# Side-chain replacements in a minibinder against a Rieske domain

The target was a Rieske domain-containing protein from Rubrobacteraceae.

Target sequence: MSEQSWVEVCAENDVPHLEGRRVVINGFYVAVFNTEEGFFATGEVCPHMGGPLSDGDVAATTVSCPLHARKIELKTGVVHNDDLSRVLTFPVKVEEGKVLVDARILYTQPEVEEDDDEQDAVA

Starting binder sequence: PLAYRDQLIKLGVSEADIDDAMRRDTEAGFAELVEKFTPEQRRFFEIQFQGNIEAFRNMMRYEAERARQ

Predicted structure:
């Protein structure tokens, strides 16, 4: 059943401009951000050292982790000046005042997809 | 949403094992906790923390600090 990919996670007004909020999808935590370029969603945990991105400072299309101020590009999940680190990103749309996240990746089992390398494309 | 401690308990991780790891507060202690994870618990850890033990430890401490307020 892959027709349903969009999950309503909150109201648009639950995420003030230039702020992030933690939401839960299928038992996993996701951070949702309201920016001048629209809404973005990422995994909650900063890949550097584990700070909560939903508590970070939003500027333009980046968020700075509250623990060590690493900047993450919200469009791609890539940590600025750290090619080794990125977080998952999720498509987001706003519909009738509701924030919807395409979270199909959180519901799929990433088994037997690869040759031998444990590269969880869905993770 | 639930704190990460509560989510781990909901997934069946032993409260005592979590509390012991928190009390020891070392990367090795958290690694030992993760070694005990069932496949479902490990999947949560791998997706949520990208397998990063220090990230796991730091988030647990961060939330414990907030809970004291």
């Amino acid at each position: 059943m892959s027709e349903q990919s969009w999950v309503e996670v909150c109201a648009e007004n639950d995420v003030p401009h230039l702020e992030g909020r933690r939401v839960v999808i299928n038992g996993f935590y996701v951070a949702v951000f309201n920016t001048e370029e629209g809404f973005f969603a990422t995994g909650e945990v900063c890949p550097h050292m584990g700070g909560p991105l939903s508590d970070g400072d939003v500027a333009a299309t980046t968020v700075s982790c509250p623990l060590h101020a690493r900047k993450i590009e919200l469009k791609t999940g890539v940590v600025h000046n750290d090619d080794l680190s990125r977080v998952l990103t999720f498509p987001v749309k706003v519909e009738e005042g509701k924030v919807l996240v395409d979270a199909r990746i959180l519901y799929t089992q990433p088994e037997v997809e690869e040759d031998d390398d444990e590269q969880d494309a869905v993770a | 949403p639930l704190a990460y401690r509560d989510q781990l308990i909901k997934l069946g991780v032993s409260e005592a094992d979590i509390d012991d790891a928190m009390r020891r507060d070392t990367e090795a202690g958290f690694a030992e906790l993760v070694e005990k994870f069932t496949p479902e618990q490990r999947r949560f850890f791998e997706i949520q923390f990208q397998g990063n033990i220090e990230a796991f430890r730091n988030m647990m401490r961060y939330e414990a600090e907030r809970a004291r307020q």

All structures and binding effects described here were predicted by computation, and none is an experimental finding.

## F44M

In helix 4 of the starting binder, the first reference, F44 rested against target F28. With methionine installed there, the variant was predicted to be an inferior binder. M44 still reached target F28 and also touched G27, so contact alone seemed insufficient: a flexible thioether probably matched the target's ring less well than another ring did. F44 was retained.

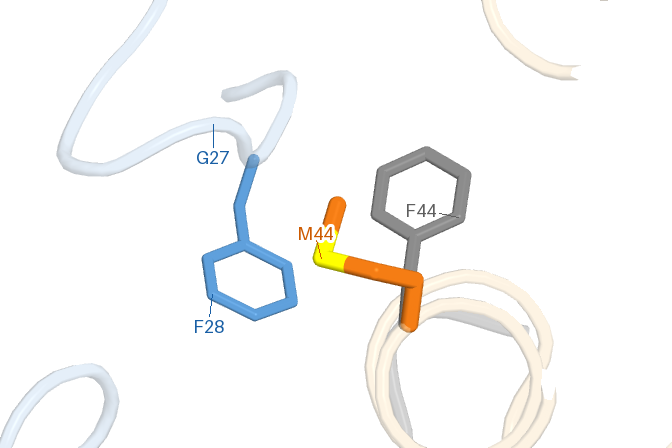
Binder replacement F44M beside target G27 and F28, with the old side chain gray, the new one orange and target residues blue. Dashes in these pictures mark polar contacts in a single prediction; the text counts only contacts that most of the models share.

## Q48F and Y62E

Binder Q48 lay against target Y29 and hydrogen-bonded to its backbone, while Y62, in helix 5, covered target P52 and L67 and bonded to D55. In the double variant, predicted binding was greatly diminished. No reliable bound arrangement emerged, so new contacts could not be assigned. Removing hydrogen-bond donors from two helices at once was a plausible cause, and neither replacement was kept.

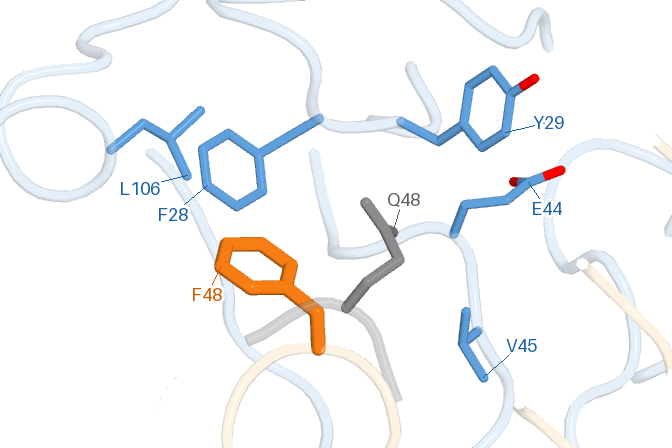
Binder replacement Q48F with target F28, Y29, E44, V45 and L106.

## L2R

L2, in the binder's N-terminal loop, used its backbone to hydrogen-bond to target Y29. The modelled grip of the L2R variant tightened, and it became the reference. R2 itself found no lasting partner, but binder A3, Y4 and Q7 gained contacts with target Y29, V45 and G27, respectively. Binder Y4 left target E44, and binder E63 lost its salt bridge to target R22. These exchanges did not clearly explain the gain; general attraction to an acidic target may have contributed.

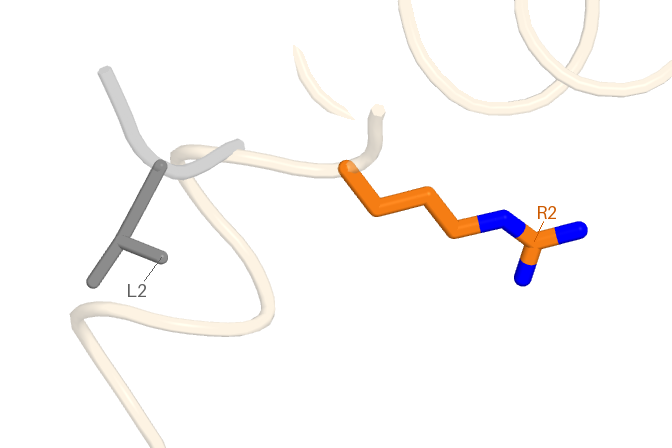
Binder replacement L2R, with the old binder laid onto the new pose and no target residue near enough to draw.

## Y4F, K10R and A55K

In binder helix 1, Y4 touched target Y29 and V45, and K10 had no stable partner. A55, in helix 5, only grazed target V45, C46, M49 and G50. Following the three replacements, the complex showed improved predicted binding, and all were carried forward.

F4 lay among target R22, Y29, E44 and V45, whereas R10 merely brushed Y29. K55 stretched along target P47, M49 and G50 and bonded to the P47 backbone, and the salt bridge from binder E63 returned. Lysine probably suited this loop by offering both a hydrocarbon stem and a donor tip, although no replacement could be credited alone.

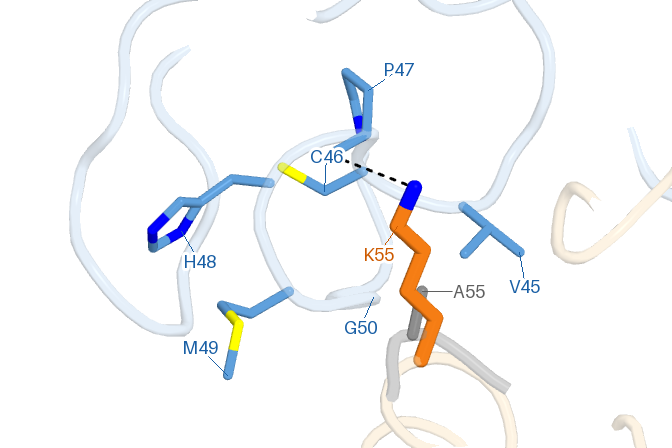
Binder replacement A55K beside the target loop from V45 to G50.

## Q7N, Q48E and K55L

Binder Q7, Q48 and K55 hydrogen-bonded to the target backbone at G27, Y29 and P47, respectively. Introducing the three replacements sharply lowered the computed affinity, and the reference stood. N7 and E48 kept their backbone bonds, while L55 lay along the loop without one. The loss of the lysine's amino group, or the cost of placing a carboxylate against target F28 and Y29, may have been responsible.

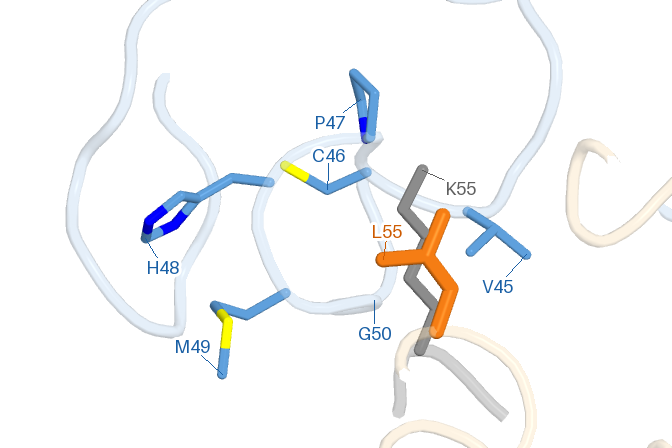
Binder replacement K55L with target residues V45 through G50.

## F4K, R10V and R43Q

Binder F4 sat among target R22, Y29, E44 and V45, and R10 skimmed Y29. In helix 4, R43 leaned on target F28 and bonded to the L106 backbone. When these replacements were applied, the association was expected to weaken severely, and they were discarded. The complex could not be modelled with confidence. One possible cause was the exchange of the ring at binder position 4 for a positive charge near target R22.

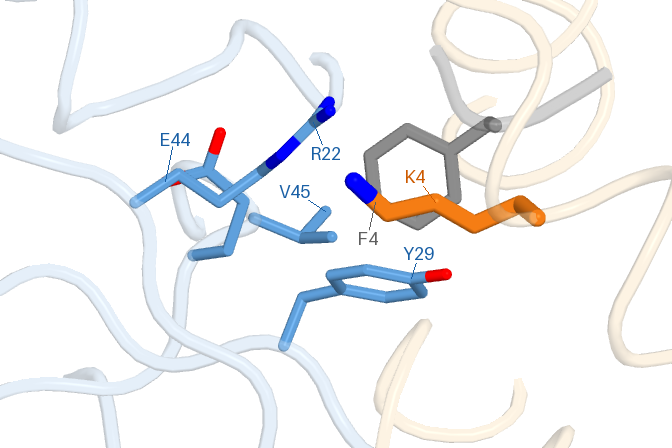
Binder replacement F4K with target R22, Y29, E44 and V45.

## E46M

E46, in binder helix 4, made no persistent contact with the target. With methionine installed, the variant was predicted to be a roughly equivalent binder, and the reference was unchanged. M46 reached target Q119, and binder R43 met target P110. Q119 belongs to the target's acidic, probably mobile tail, where an added contact may have been worth little.

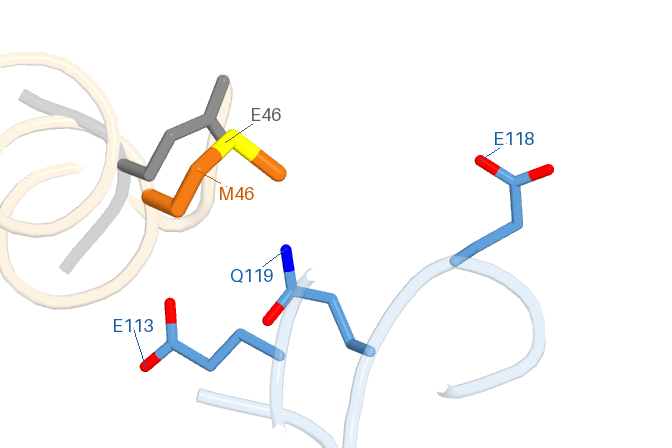
Binder replacement E46M with target E113, E118 and Q119.

## R2E and K55T

The backbone of binder R2 bonded to target R22, and K55 spanned target P47, M49 and G50. In this variant, computed binding was much diminished, so neither replacement was adopted. E2 preserved the backbone bond, but the short T55 no longer reached target P47, and binder Y62 lost its bond to target D55. Both the shorter reach and the shift toward negative charge could have counted against it.

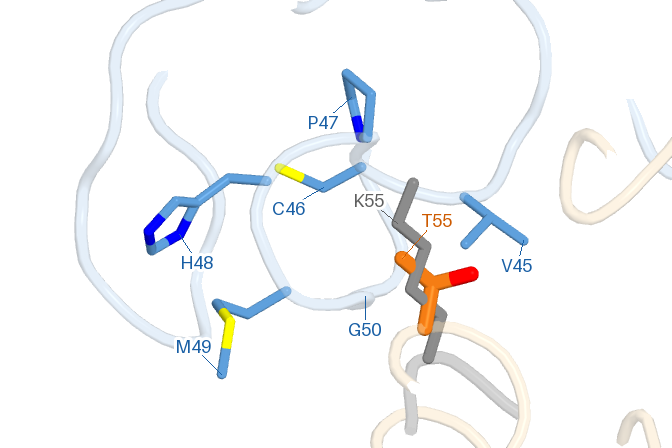
Binder replacement K55T beside target residues V45 through G50.

## I47L, Q50W and N58W

Binder I47 touched target F28, the loop residue Q50 lightly met target P47 and V87, and N58 bonded to the backbone of target M49. The predicted grip of this variant loosened, and it was set aside. L47 stayed on target F28, W50 covered V45, C46 and P47, and W58 met M49 and L67. However, binder positions 7, 43 and 58 lost their bonds to the target backbone, which the added nonpolar surface apparently did not repay.

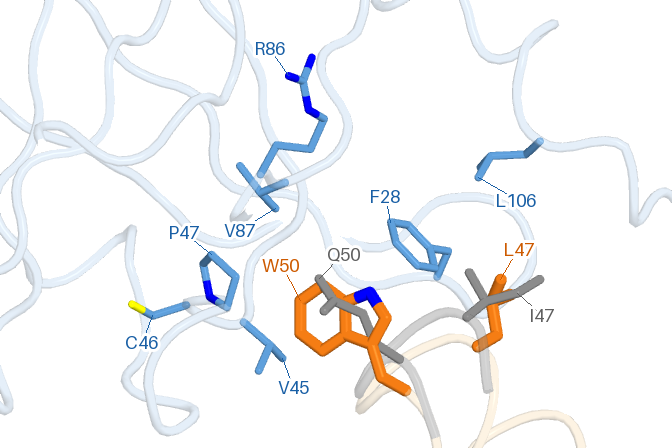
Binder replacements Q50W and I47L with target F28, V45, C46, P47, R86, V87 and L106.

## A28E and F44W

Binder A28, in helix 3, had no regular target contact, while F44 rested on target F28. Following both replacements, the complex showed improved binding in the model, and this variant became the reference.

E28 remained unengaged. W44 kept the aromatic contact and added a hydrogen bond to the backbone of target G27. Binder R2 gained a bond to the target R22 backbone and binder R10 one to target Y29, although R43 released target L106. An indole, being both ring and donor, offered a likely explanation, but it was not tested apart from A28E.

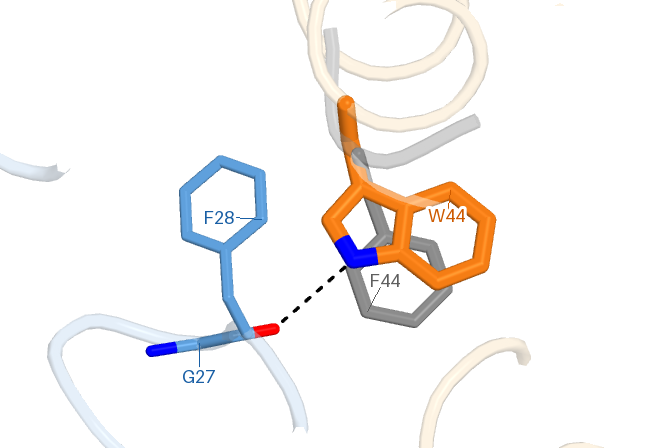
Binder replacement F44W beside target G27 and F28.

## F4Q, K55Y and M59W

Binder F4 contacted target R22, Y29, E44 and V45, K55 bonded to target P47, and M59, in helix 5, lay over target V45, G51 and P52. Introducing the replacements greatly lowered the predicted affinity, and none was kept. Y55 and W59 both formed new bonds to the target backbone, but Q4 retained only target Y29, and binder R2 lost its bonds to target R22 and Y29. Loosening of the binder's N-terminus may have outweighed the additions.

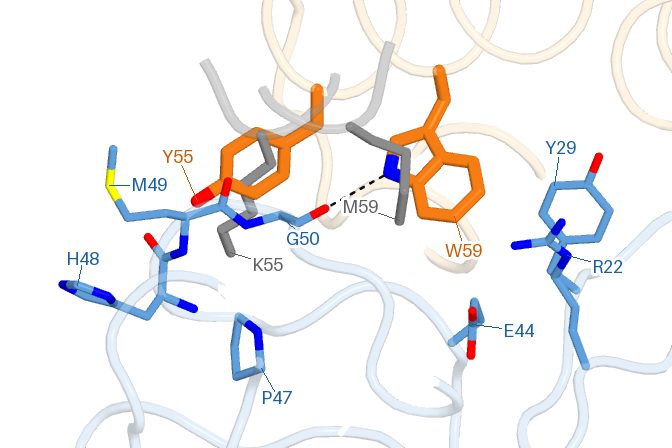
Binder replacements K55Y and M59W with target R22, Y29, E44 and P47 through G50.

## R10Y, R43K and M59S

Binder R10 hydrogen-bonded to target Y29, R43 now rested on target P110, and M59 covered target V45, G51 and P52. When the three were replaced, the interaction was expected to weaken markedly, leaving the reference in place. Y10 had no lasting partner, K43 only grazed target Q109, and S59 traded its nonpolar contacts for a bond to the target G50 backbone. Each position gave something up, so the penalty may have been shared.

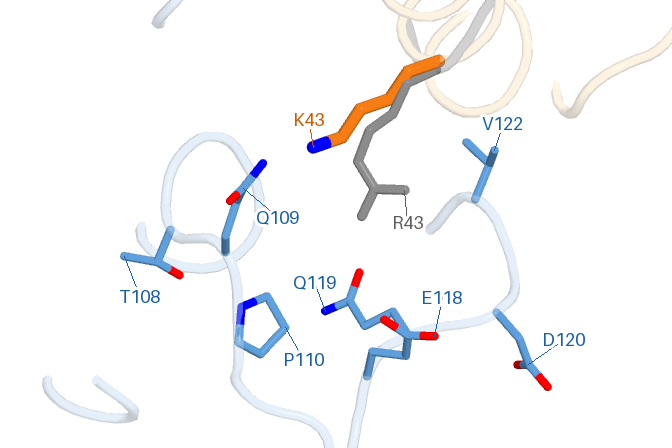
Binder replacement R43K with target T108, Q109, P110 and nearby tail residues.

## F4V

The ring of binder F4 lay against target R22, Y29, E44 and V45. With valine installed, the variant was predicted to be a far inferior binder and was dropped. V4 scarcely reached target Y29, and binder R2 again lost its bonds to target R22 and Y29. This single replacement isolated position 4, suggesting that the ring both filled its site and held the preceding loop against the target.

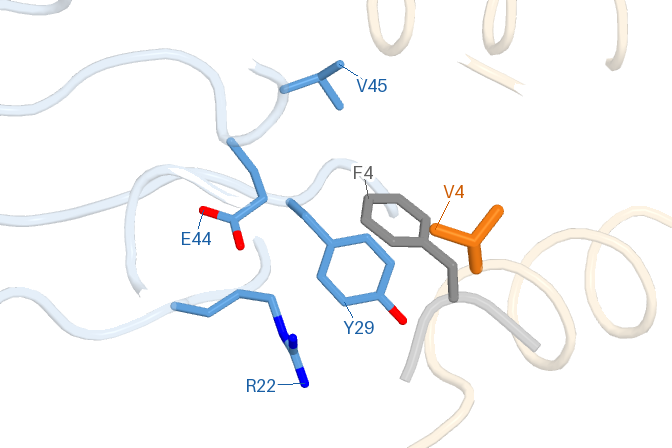
Binder replacement F4V with target R22, Y29, E44 and V45.

## I47L, Q48N and K55A

Binder I47 and Q48 both touched target F28, Q48 also bonded to the Y29 backbone, and K55 ran along the target loop around P47. In the triple variant, predicted binding was diminished, and the reference held. L47 stayed on target F28, and N48 bonded to the backbones of G27 and Y29, but A55 reached only M49. Binder W44 slipped off target F28, and Q7 and R10 lost their hydrogen bonds. Shortening the side chains probably both uncovered the loop and disturbed neighboring contacts.

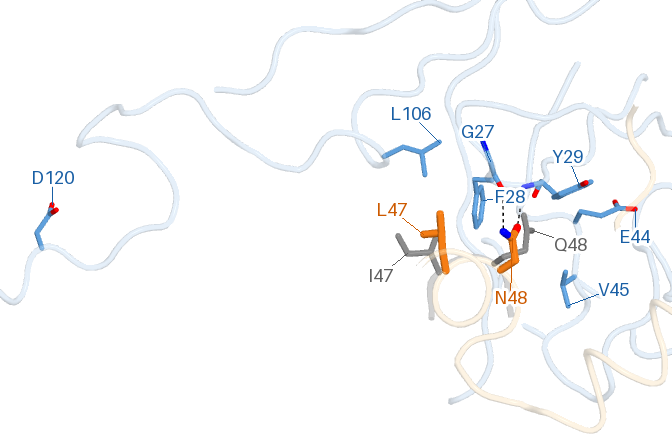
Binder replacements Q48N and I47L with target G27, F28, Y29, E44, V45, L106 and D120.

## R2E and F4L

Binder R2 hydrogen-bonded to target R22 and Y29, and F4 bridged these residues and target E44 and V45. The computed grip of the variant loosened considerably, and it was not carried forward. E2 kept the bonds made by its own backbone, but L4 engaged only target Y29, and binder R10 lost its bond there. Leucine seemed unable to cover the ring's site, although the charge reversal may also have mattered.

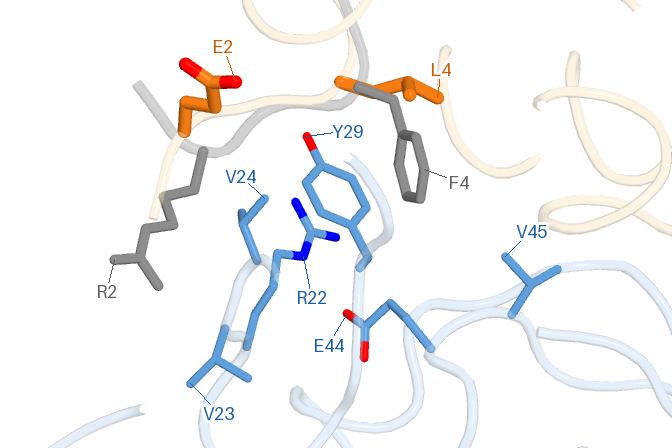
Binder replacements F4L and R2E with target R22, V23, V24, Y29, E44 and V45.

## P1A, R2L and W44S

Binder P1 brushed target Y29, R2 bonded to target R22 and Y29, and W44 engaged target G27 and F28. Following these replacements, the complex showed severely impaired predicted binding, and the reference remained. A1 had no stable contact, while L2 lay against target R22 and Y29 and kept the bonds from its own backbone. S44 hardly reached target G27 or F28. Loss of the ring was a likely contributor, consistent with F44M, as was the reversal of L2R.

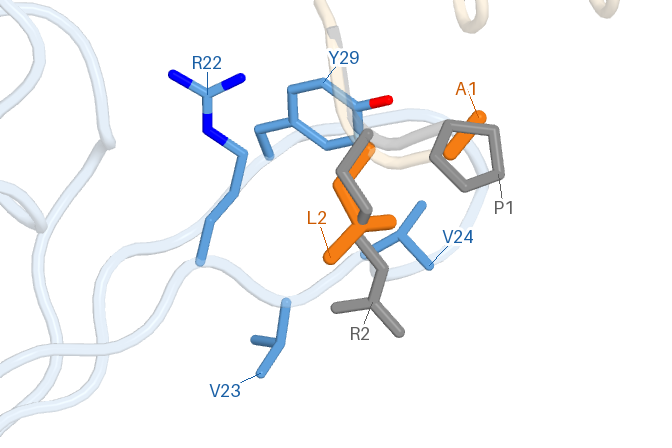
Binder replacements R2L and P1A with target R22, V23, V24 and Y29.

## F4W, E54H and Y62V

Binder F4 touched target R22, Y29, E44 and V45, and E54 met target M49. Y62 covered target P52, P66 and L67 while bonding to D55. Introducing the replacements lowered the modelled affinity steeply, and none was retained. W4 lost target R22, H54 only skimmed M49, and V62 kept P52 alone. The larger ring may have fitted poorly at position 4, and valine offered neither the reach nor the hydroxyl of tyrosine.

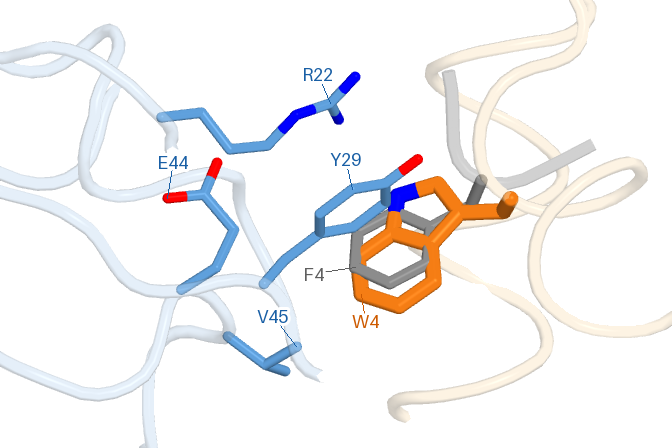
Binder replacement F4W with target R22, Y29, E44 and V45.

## The design carrying L2R, Y4F, K10R, A28E, F44W and A55K

The best design was the reference established by A28E and F44W. It was predicted to bind far better than the starting binder, and its interface was modelled with confidence.

Final binder sequence: PRAFRDQLIRLGVSEADIDDAMRRDTEEGFAELVEKFTPEQRRWFEIQFQGNIEKFRNMMRYEAERARQ

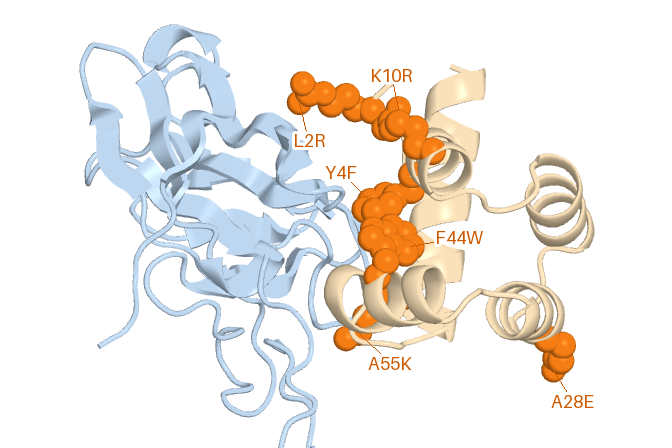
The whole final complex, with the target pale blue, the binder pale orange and side chains that differ from the start as orange spheres.

## What the predictions favored

Around target R22 and G27 to Y29, the predictions favored aromatic side chains flanked by hydrogen-bonding groups. Single replacements supported phenylalanine over valine at binder position 4, a ring at 44 and arginine over leucine at 2. The best design used tryptophan at 44, with binder Q7 and Q48 bonding to the target backbone and R10 to target Y29.

Along the target loop from V45 to P52, the favored binder residues were long: lysine at 55, methionine at 59 and tyrosine at 62, although this evidence came from combined replacements. Binder E63 and R66 formed salt bridges with target R22 and D55 but were never varied.

The predictions disfavored variants with small, aliphatic or charged residues at binder position 4, without a ring at 44, with acidic residues at 2 or 48, or with shortened side chains at 55, 59 or 62. Reaching the target's tail brought no clear computed benefit, and added bulk fared poorly when established hydrogen bonds were lost along with it.